# A nanobody against the anti-sigma F factor antagonist

The target is the anti-sigma F factor antagonist of Bacillota, a protein that helps regulate sporulation.

Target sequence: MEIEKLICDDCLIMRLRGELDHHQAEQVRAAADEALQDKGLQRLILNLGGLSFMDSAGIGVILGRYKQMQQRQGQMAICEIPRAVAKVLEISGIPRVIPFYKSEIEALRQTARGAAVKRRARQR

Starting nanobody (VHH): EVQLVESGGGLVQAGGSLRLSCVASGIDIADSVNAWYRQPPGNERDWVATILGDLTFYADSVKGRFTVSRDNAKNTLYLQMNSLEPEDTATYYCWDFLENIWGQGTLVTVSS

The two are predicted to dock like this:
């Protein structure tokens, strides 16, 4: 499993490549938890384009990050869902609460609109 | 051999409550992802709730009224439905991630 982290403005981008099993799920959770200690990060994008496999632990990582972003009143998006995991991810109900985008660029643009609205509401 | 069986559906008045059960056999659901779906008459299946361990999440239309839970010792998934509305009328299905299987469904009818 390769985990790449990028910070763009207030957004943490995590690119995952390989198999997301019980061992790798703990690595992703730890990497996200460490980066999100920076309270300035209000958006999380998970890029799943490199995944070949995901089990229930991987679903748990996604759901755990969703709850974490809800608690900080931030946003989360997923992008580049590979065919290998698309069906099971869809049935899990995750797409009904976390927006999915075709590309990382689209995810950045769409969550930036939401982030800008939240920043304006919180200014003052 | 692997099977999910829903039960607990029936006719209930608006404002009432029901508890649905989904008994799993041939698999252990303890570390799986489970979901409830519902299919209103003449419509597509629609997601209701998902559970993995302590993590739960719900469709907006049922938040605060429905609670999904599991009893791992009984290998059973539950859906507690409170404050039922006629719009909740549907066949309710449970789903399991490990085997990617569905139950046969249990009908819930909510009358006004």
């Amino acid at each position: 499993m390769e985990i790449e982290k990028l910070i763009c403005d207030d957004c943490l981008i995590m690119r995952l490549r390989g198999e997301l099993d019980h061992h790798q799920a703990e690595q992703v959770r730890a990497a996200a938890d460490e980066a999100l200690q920076d309270k300035g990060l209000q958006r999380l994008i998970l890029n799943l384009g490199g995944l070949s496999f995901m089990d229930s632990a991987g679903i748990g990582v996604i759901l755990g990050r969703y709850k974490q972003m809800q608690q900080r009143q931030g946003q989360m998006a997923i992008c580049e869902i590979p065919r290998a995991v698309a069906k099971v991810l869809e049935i899990s109900g995750i797409p009904r609460v976390i927006p999915f985008y075709k590309s990382e660029i689209e995810a950045l643009r769409q969550t930036a609109r939401g982030a800008a609205v939240k920043r304006r509401a919180r200014q003052r | 051999e692997v099977q999910l069986v829903e039960s607990g559906g029936g006719l209930v008045q608006a404002g009432g409550s029901l508890r649905l059960s989904c008994v799993a056999s041939g698999i252990d659901i303890a570390d799986s992802v489970n979901a409830w779906y519902r299919q209103p008459p003449g419509n597509e299946r629609d997601w209701v709730a998902t559970i993995l361990g302590d993590l739960t999440f719900y469709a907006d239309s049922v938040k605060g009224r429905f609670t999904v839970s599991r009893d791992n010792a009984k290998n059973t998934l539950y859906l507690q439905m409170n404050s039922l509305e006629p719009e909740d009328t549907a066949t309710y299905y449970c789903w399991d991630f490990l085997e990617n299987i569905w139950g046969q469904g249990t009908l819930v009818t909510v009358s006004s």

The site spans two helical stretches of the target, around S56 to K67 and V88 to V97, and adjoining loop residues. Numbering is sequential along each chain and follows no antibody scheme. All structures and outcomes here are computed, not measured. Each step mutates the incumbent, the best binder so far, and is compared with it.

## Across the three CDR loops

Problem 1. Is V33L predicted to outperform the incumbent?

Solution. No, it underperforms. Binder V33, in CDR1, rests against target S56 and I59. Leucine is also hydrophobic but reaches farther, and may fit poorly among its present neighbours. The variant has no reliable pose to test that idea against.

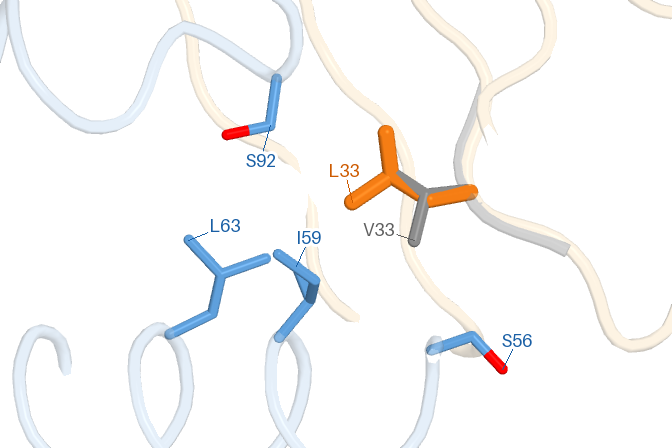
V33L laid onto the earlier pose near target S56, I59, L63 and S92, with the old side chain gray, the new one orange and target residues blue. Here and below, any dashes link polar atoms that lie close in one sampled model; the discussion ignores those that don't recur across predictions.

Problem 2. True or false: T56E + F97N is predicted to bind less tightly than the incumbent.

Solution. True, far less tightly. Binder T56, in CDR2, has no stable contact, whereas F97, in CDR3, lies against target D55, S56, I59 and V88. The variant cannot be placed with confidence. Trading a large nonpolar ring for a small amide is a plausible cause, though the added glutamate may contribute.

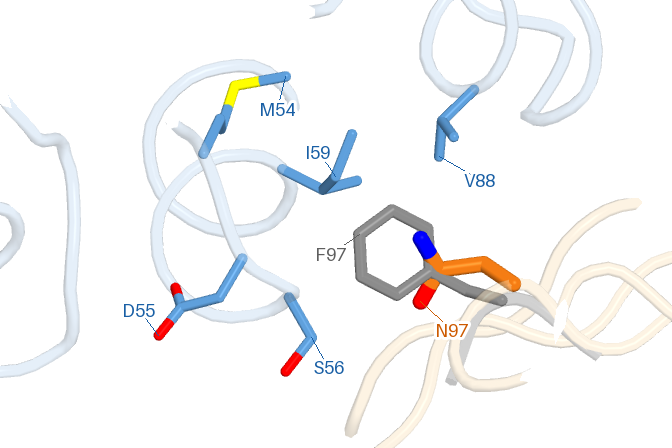
F97N laid onto the earlier pose near target D55, S56, I59 and V88.

Problem 3. Is T56A + Y58M a predicted gain, loss or wash?

Solution. A wash. Of these CDR2 residues, binder Y58 only grazes target V97, and neither replacement holds a contact. Binder F57, between them, exchanges target G93, I94 and V97 for Y66. Both mutated side chains appear peripheral, and the incumbent stays.

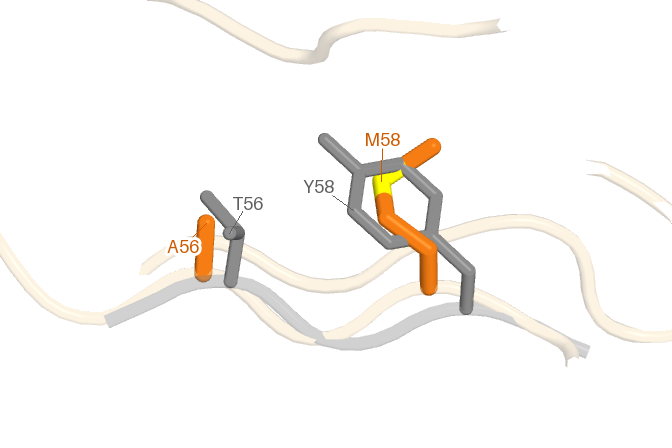
T56A + Y58M, with no target residue close enough to draw.

## CDR3 and the side chains around it

Problem 4. Is F97L expected to bind less well than the incumbent?

Solution. Yes, much less well. With leucine replacing the binder ring that covers target D55, S56, I59 and V88, no dependable pose emerges. Hydrophobicity alone is evidently insufficient, and a shorter, branched side chain may span this patch poorly.

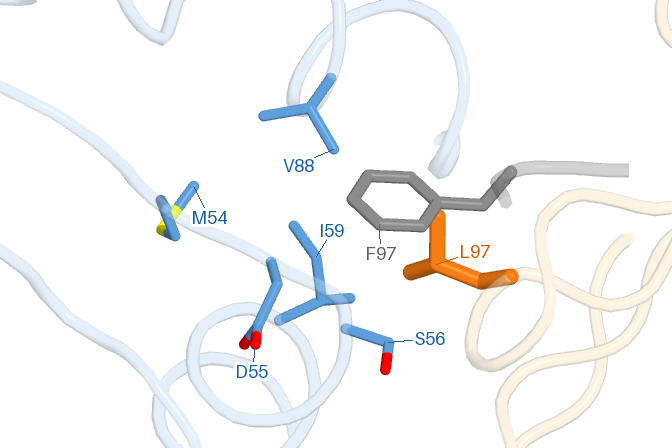
F97L near target M54, D55, S56, I59 and V88.

Problem 5. With W95Y, would the modelled binder hold the target more firmly?

Solution. No, far less firmly. Binder W95, in CDR3, presses against target V88, I91 and S92, while the tyrosine variant's position is uncertain. A single ring tipped with a hydroxyl probably cannot replace tryptophan's broad face on this largely nonpolar surface.

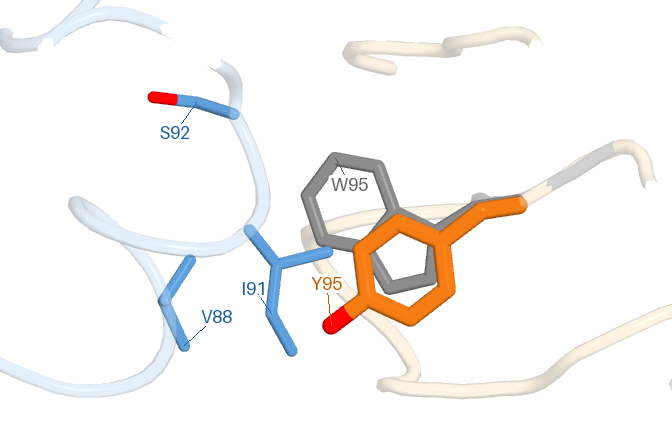
W95Y laid onto the earlier pose near target V88, I91 and S92.

Problem 6. Is it correct that L52Q + W95V is predicted to beat the incumbent?

Solution. Incorrect; it falls behind. Binder L52, in CDR2, touches target I59, and W95 covers target V88, I91 and S92. Glutamine brings polarity to the first contact, and valine removes most of the bulk from the second. No convincing pose results, and either mutation could be responsible.

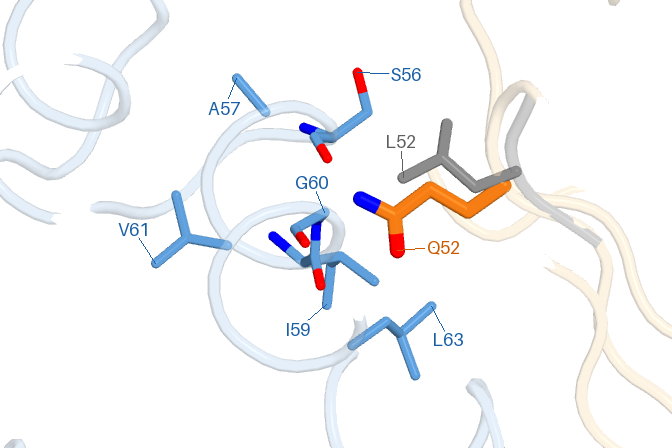
L52Q laid onto the earlier pose near target S56, I59, G60 and L63.

Problem 7. True or false: V33N + F97Q weakens predicted binding.

Solution. True. Binder V33 and F97 both meet target S56 and I59, and the variant has no trustworthy pose. Two amides would be poor partners for the hydrocarbon side chain of I59, although this step cannot separate their effects.

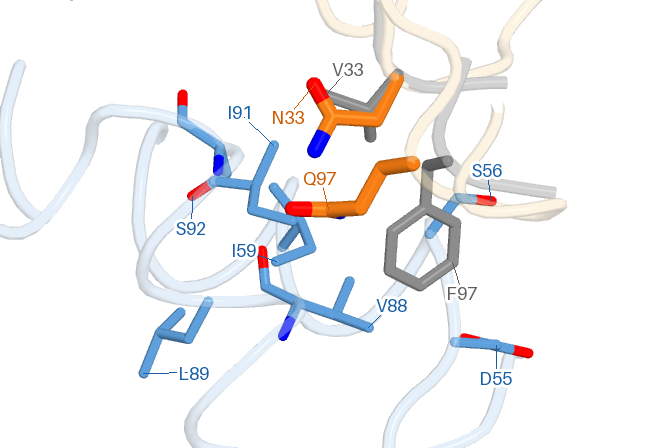
V33N + F97Q laid onto the earlier pose near target D55, S56, I59 and V88.

## Where CDR2 and CDR3 meet the helices

Problem 8. Gain, loss or wash: what is predicted for T50N?

Solution. A large loss. Binder T50, in CDR2, hydrogen-bonds to the backbone of target S92. Asparagine can form hydrogen bonds too, yet the model finds no secure placement for the variant. The bond probably depends on the exact reach of threonine's hydroxyl.

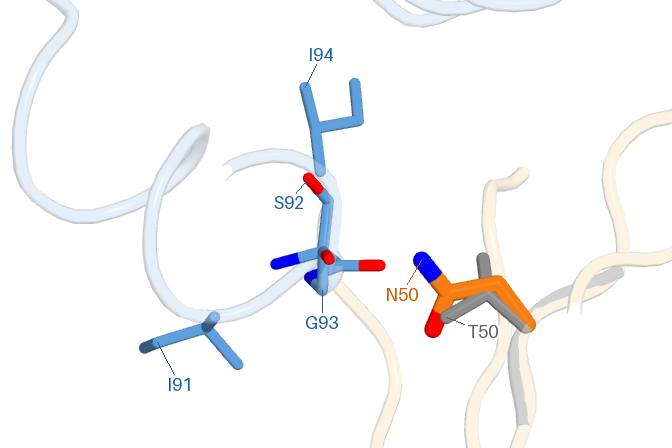
T50N laid onto the earlier pose near target I91, S92, G93 and I94.

Problem 9. Does F97M bind less well than the incumbent in the model?

Solution. No, it binds better. Binder M97 keeps the ring's four partners, target D55, S56, I59 and V88, while binder W95 loses touch with target S92. The contacts alone do not explain the gain. Methionine is long, nonpolar and unbranched, so it may mould to the patch better than rigid phenylalanine, branched leucine or the polar amides. F97M is carried forward.

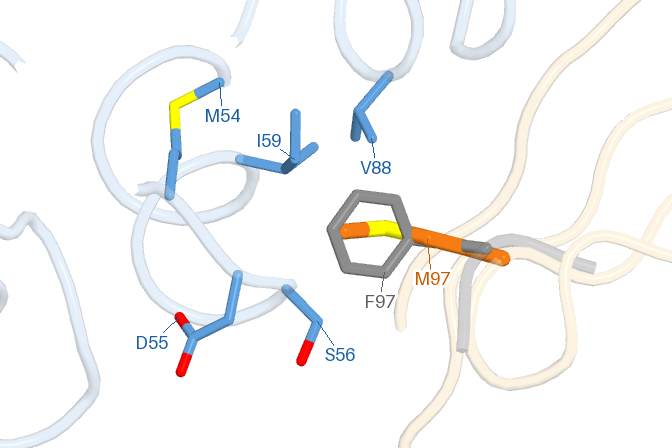
F97M near target M54, D55, S56, I59 and V88.

Problem 10. Would F57L give a firmer predicted hold on the target?

Solution. Yes, firmer. Binder F57, in CDR2, contacts target L63, G93, I94 and V97; leucine keeps the three hydrophobic partners and swaps G93 for Y66. Binder L55 also reaches target G64, while binder Y37 and W102 stop packing against target I91, and binder T50 against target S92. The smaller side chain may let CDR2 settle more comfortably. F57L joins F97M in the incumbent.

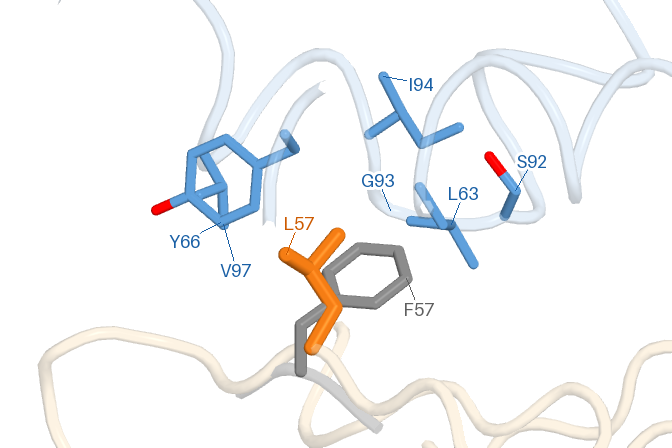
F57L near target L63, Y66, G93, I94 and V97.

Problem 11. On this new background, is W95Y predicted to outperform the incumbent?

Solution. No, it underperforms by a wide margin. Binder W95 now contacts only target I91, as does the tyrosine. Binder L52 gains target G60, and binder M97 loses target D55. These small shifts hardly explain the drop, but losses on two backgrounds suggest that tryptophan's bulk matters, perhaps in supporting neighbouring side chains.

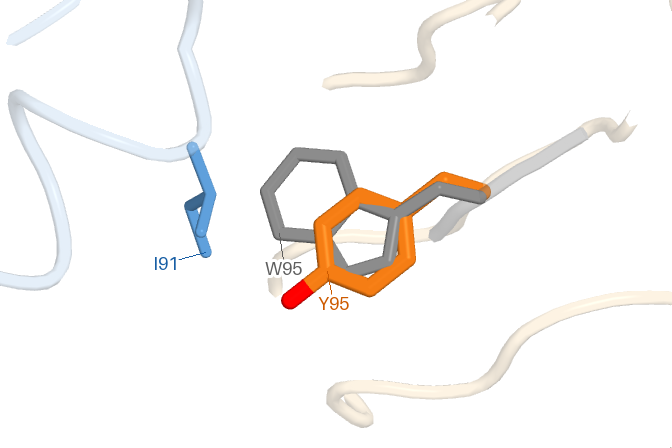
W95Y beside target I91.

## CDR1 and CDR2 along the helix bearing target L63

Problem 12. True or false: D31N is expected to bind less tightly than the incumbent.

Solution. False; predicted binding is roughly equal. Binder residue 31, in CDR1, hydrogen-bonds to target S56 through its backbone both before and after, which likely explains why removing the charge matters little. Binder W102 regains target I91, but the incumbent is unchanged.

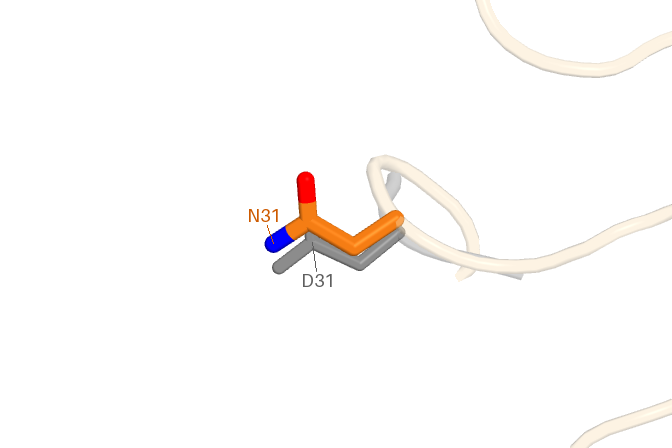
D31N, with no target residue near enough to be shown.

Problem 13. Does V33L + L55F come out as a computed gain, loss or wash?

Solution. A gain. Binder residue 33 keeps target I59 and trades S56 for S92, so it now bridges the two helical stretches. In CDR2, binder F55 retains target L63 and G64 but gives up K67. Binder L52 adds target S56 and L63, binder Y37 packs against target I91 again, and binder L57 leaves target Y66.

A flat ring may sit well over glycine, which leaves the helix surface open. Since V33L alone hurt the starting design, its effect may depend on its neighbours. Neither mutation can be credited separately, and both are carried forward.

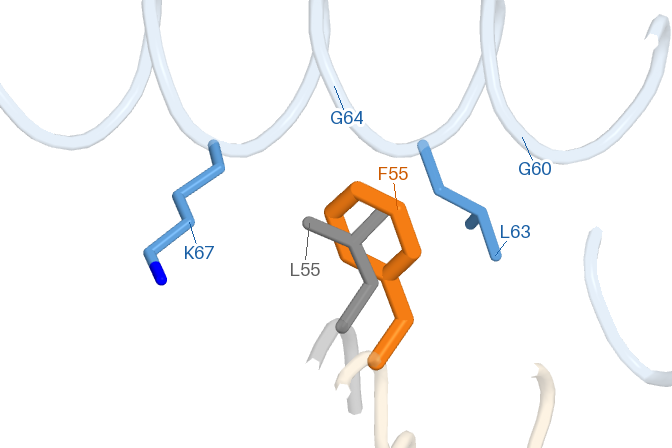
L55F near target G60, L63, G64 and K67.

Problem 14. Is L52V + L57R predicted to bind less well than the incumbent?

Solution. Yes, far less well. Binder L52 lies against target S56, I59 and L63, and binder L57 against target L63, I94 and V97. Valine shortens one side chain, while arginine brings a charge to the other's hydrophobic surroundings. Either could explain why no reliable complex is found.

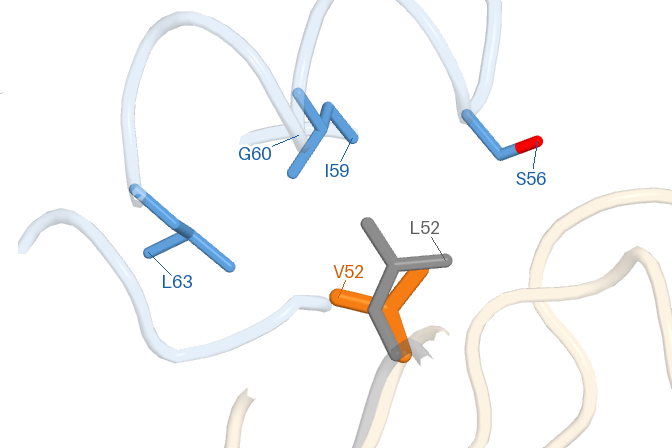
L52V laid onto the earlier pose near target S56, I59, G60 and L63.

Problem 15. Would the present incumbent be expected to grip more firmly with D31N?

Solution. No, about as firmly as before. The binder's backbone hydrogen bond to target S56 again survives, consistent with a contact that does not need the acidic side chain. D31 stays.

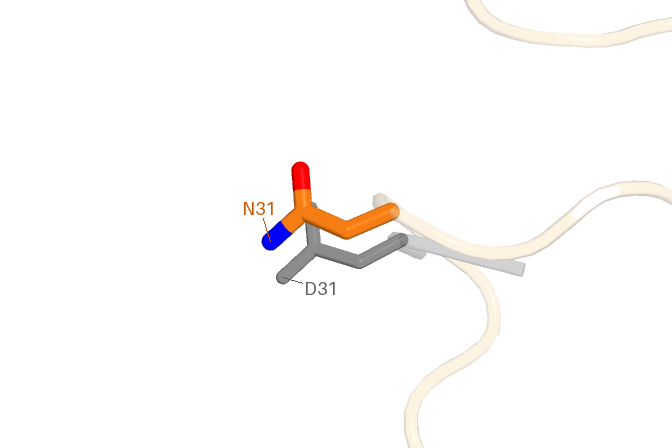
D31N, with no target residue within drawing range.

## The contacts around target G64 and S92

Problem 16. Is it correct that L33F + F55L outperforms the incumbent in the prediction?

Solution. Incorrect; it does far worse. Binder F33 adds target S56 to I59 and S92, and binder L55 adds target G60 to L63 and G64. Binder L57 also regains target Y66. However, binder D31 loses its hydrogen bond to target S56, and binder M97 loses target I59. A ring at 33 may crowd these neighbours, though removing the ring at 55 could also contribute. Touching more residues need not mean fitting better.

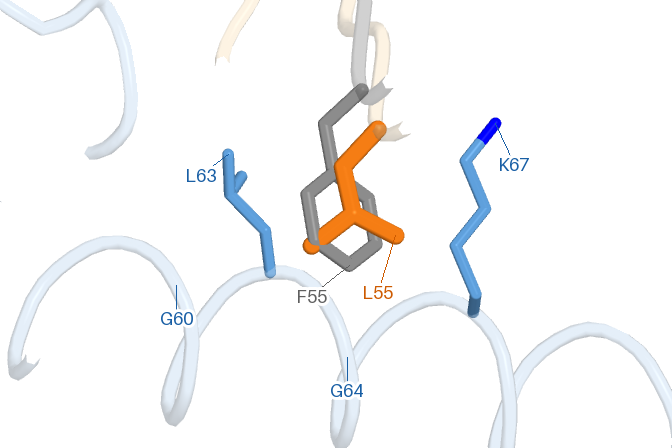
F55L near target G60, L63, G64 and K67.

Problem 17. True or false: F55I loosens modelled binding.

Solution. True. Binder F55 covers target L63 and G64, but isoleucine reaches only L63. Shorter and branched close to the backbone, it probably cannot lie across the glycine as the ring does.

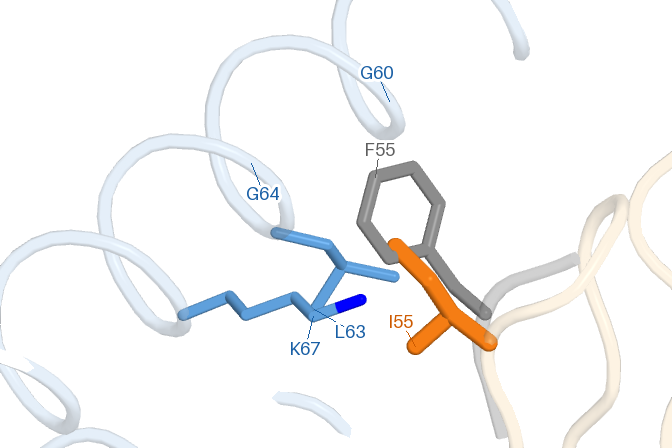
F55I near target G60, L63, G64 and K67.

Problem 18. Is the prediction for T50I a gain, a loss or a wash?

Solution. A large loss. Isoleucine keeps the branching of binder T50 but lacks the hydroxyl that can bond to the backbone of target S92, and the variant has no dependable pose. Together with T50N, this suggests that both polarity and geometry matter here.

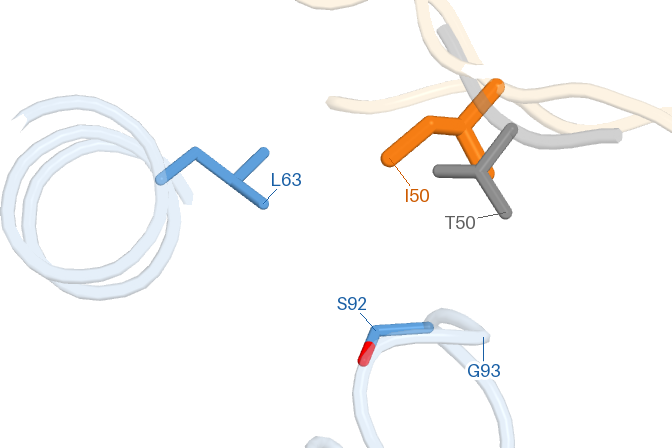
T50I near target L63, S92 and G93.

## What the target wants from a binder

The best design comes from step 13 and carries V33L + L55F + F57L + F97M. It is predicted to bind far better than the starting nanobody, with a confidently modelled interface.

Final sequence: EVQLVESGGGLVQAGGSLRLSCVASGIDIADSLNAWYRQPPGNERDWVATILGDFTLYADSVKGRFTVSRDNAKNTLYLQMNSLEPEDTATYYCWDMLENIWGQGTLVTVSS

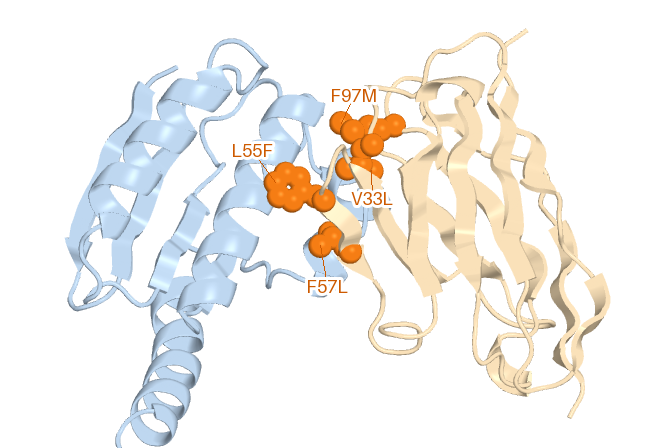
The whole final complex, with the target pale blue, the binder pale orange and side chains that differ from the start as orange spheres.

The predictions favor closely fitted nonpolar side chains around target I59, L63, V88, I91, I94 and V97. On the binder, that means flexible methionine at 97, broad tryptophan at 95, leucine at 57 and phenylalanine at 55, over target G64. Leucines at 33 and 52 complete the patch, though L33 is supported only in combination with other mutations.

Among polar contacts, the predictions favor keeping binder T50 for its bond to the backbone of target S92. The binder's framework also contributes, although these residues are never varied: Y37 bonds to the backbone of target I91, D46 forms a salt bridge with target R96, W47 covers target G93, R96 and V97, and W102 touches target I91. Binder positions 31, 56 and 58 tolerate the changes tried.

The predictions argue against tyrosine at binder position 95, leucine at 97, isoleucine at 55, and asparagine or isoleucine at 50. Paired mutations also suggest avoiding a ring at 33 and polar or charged side chains at 33, 52, 57 and 97.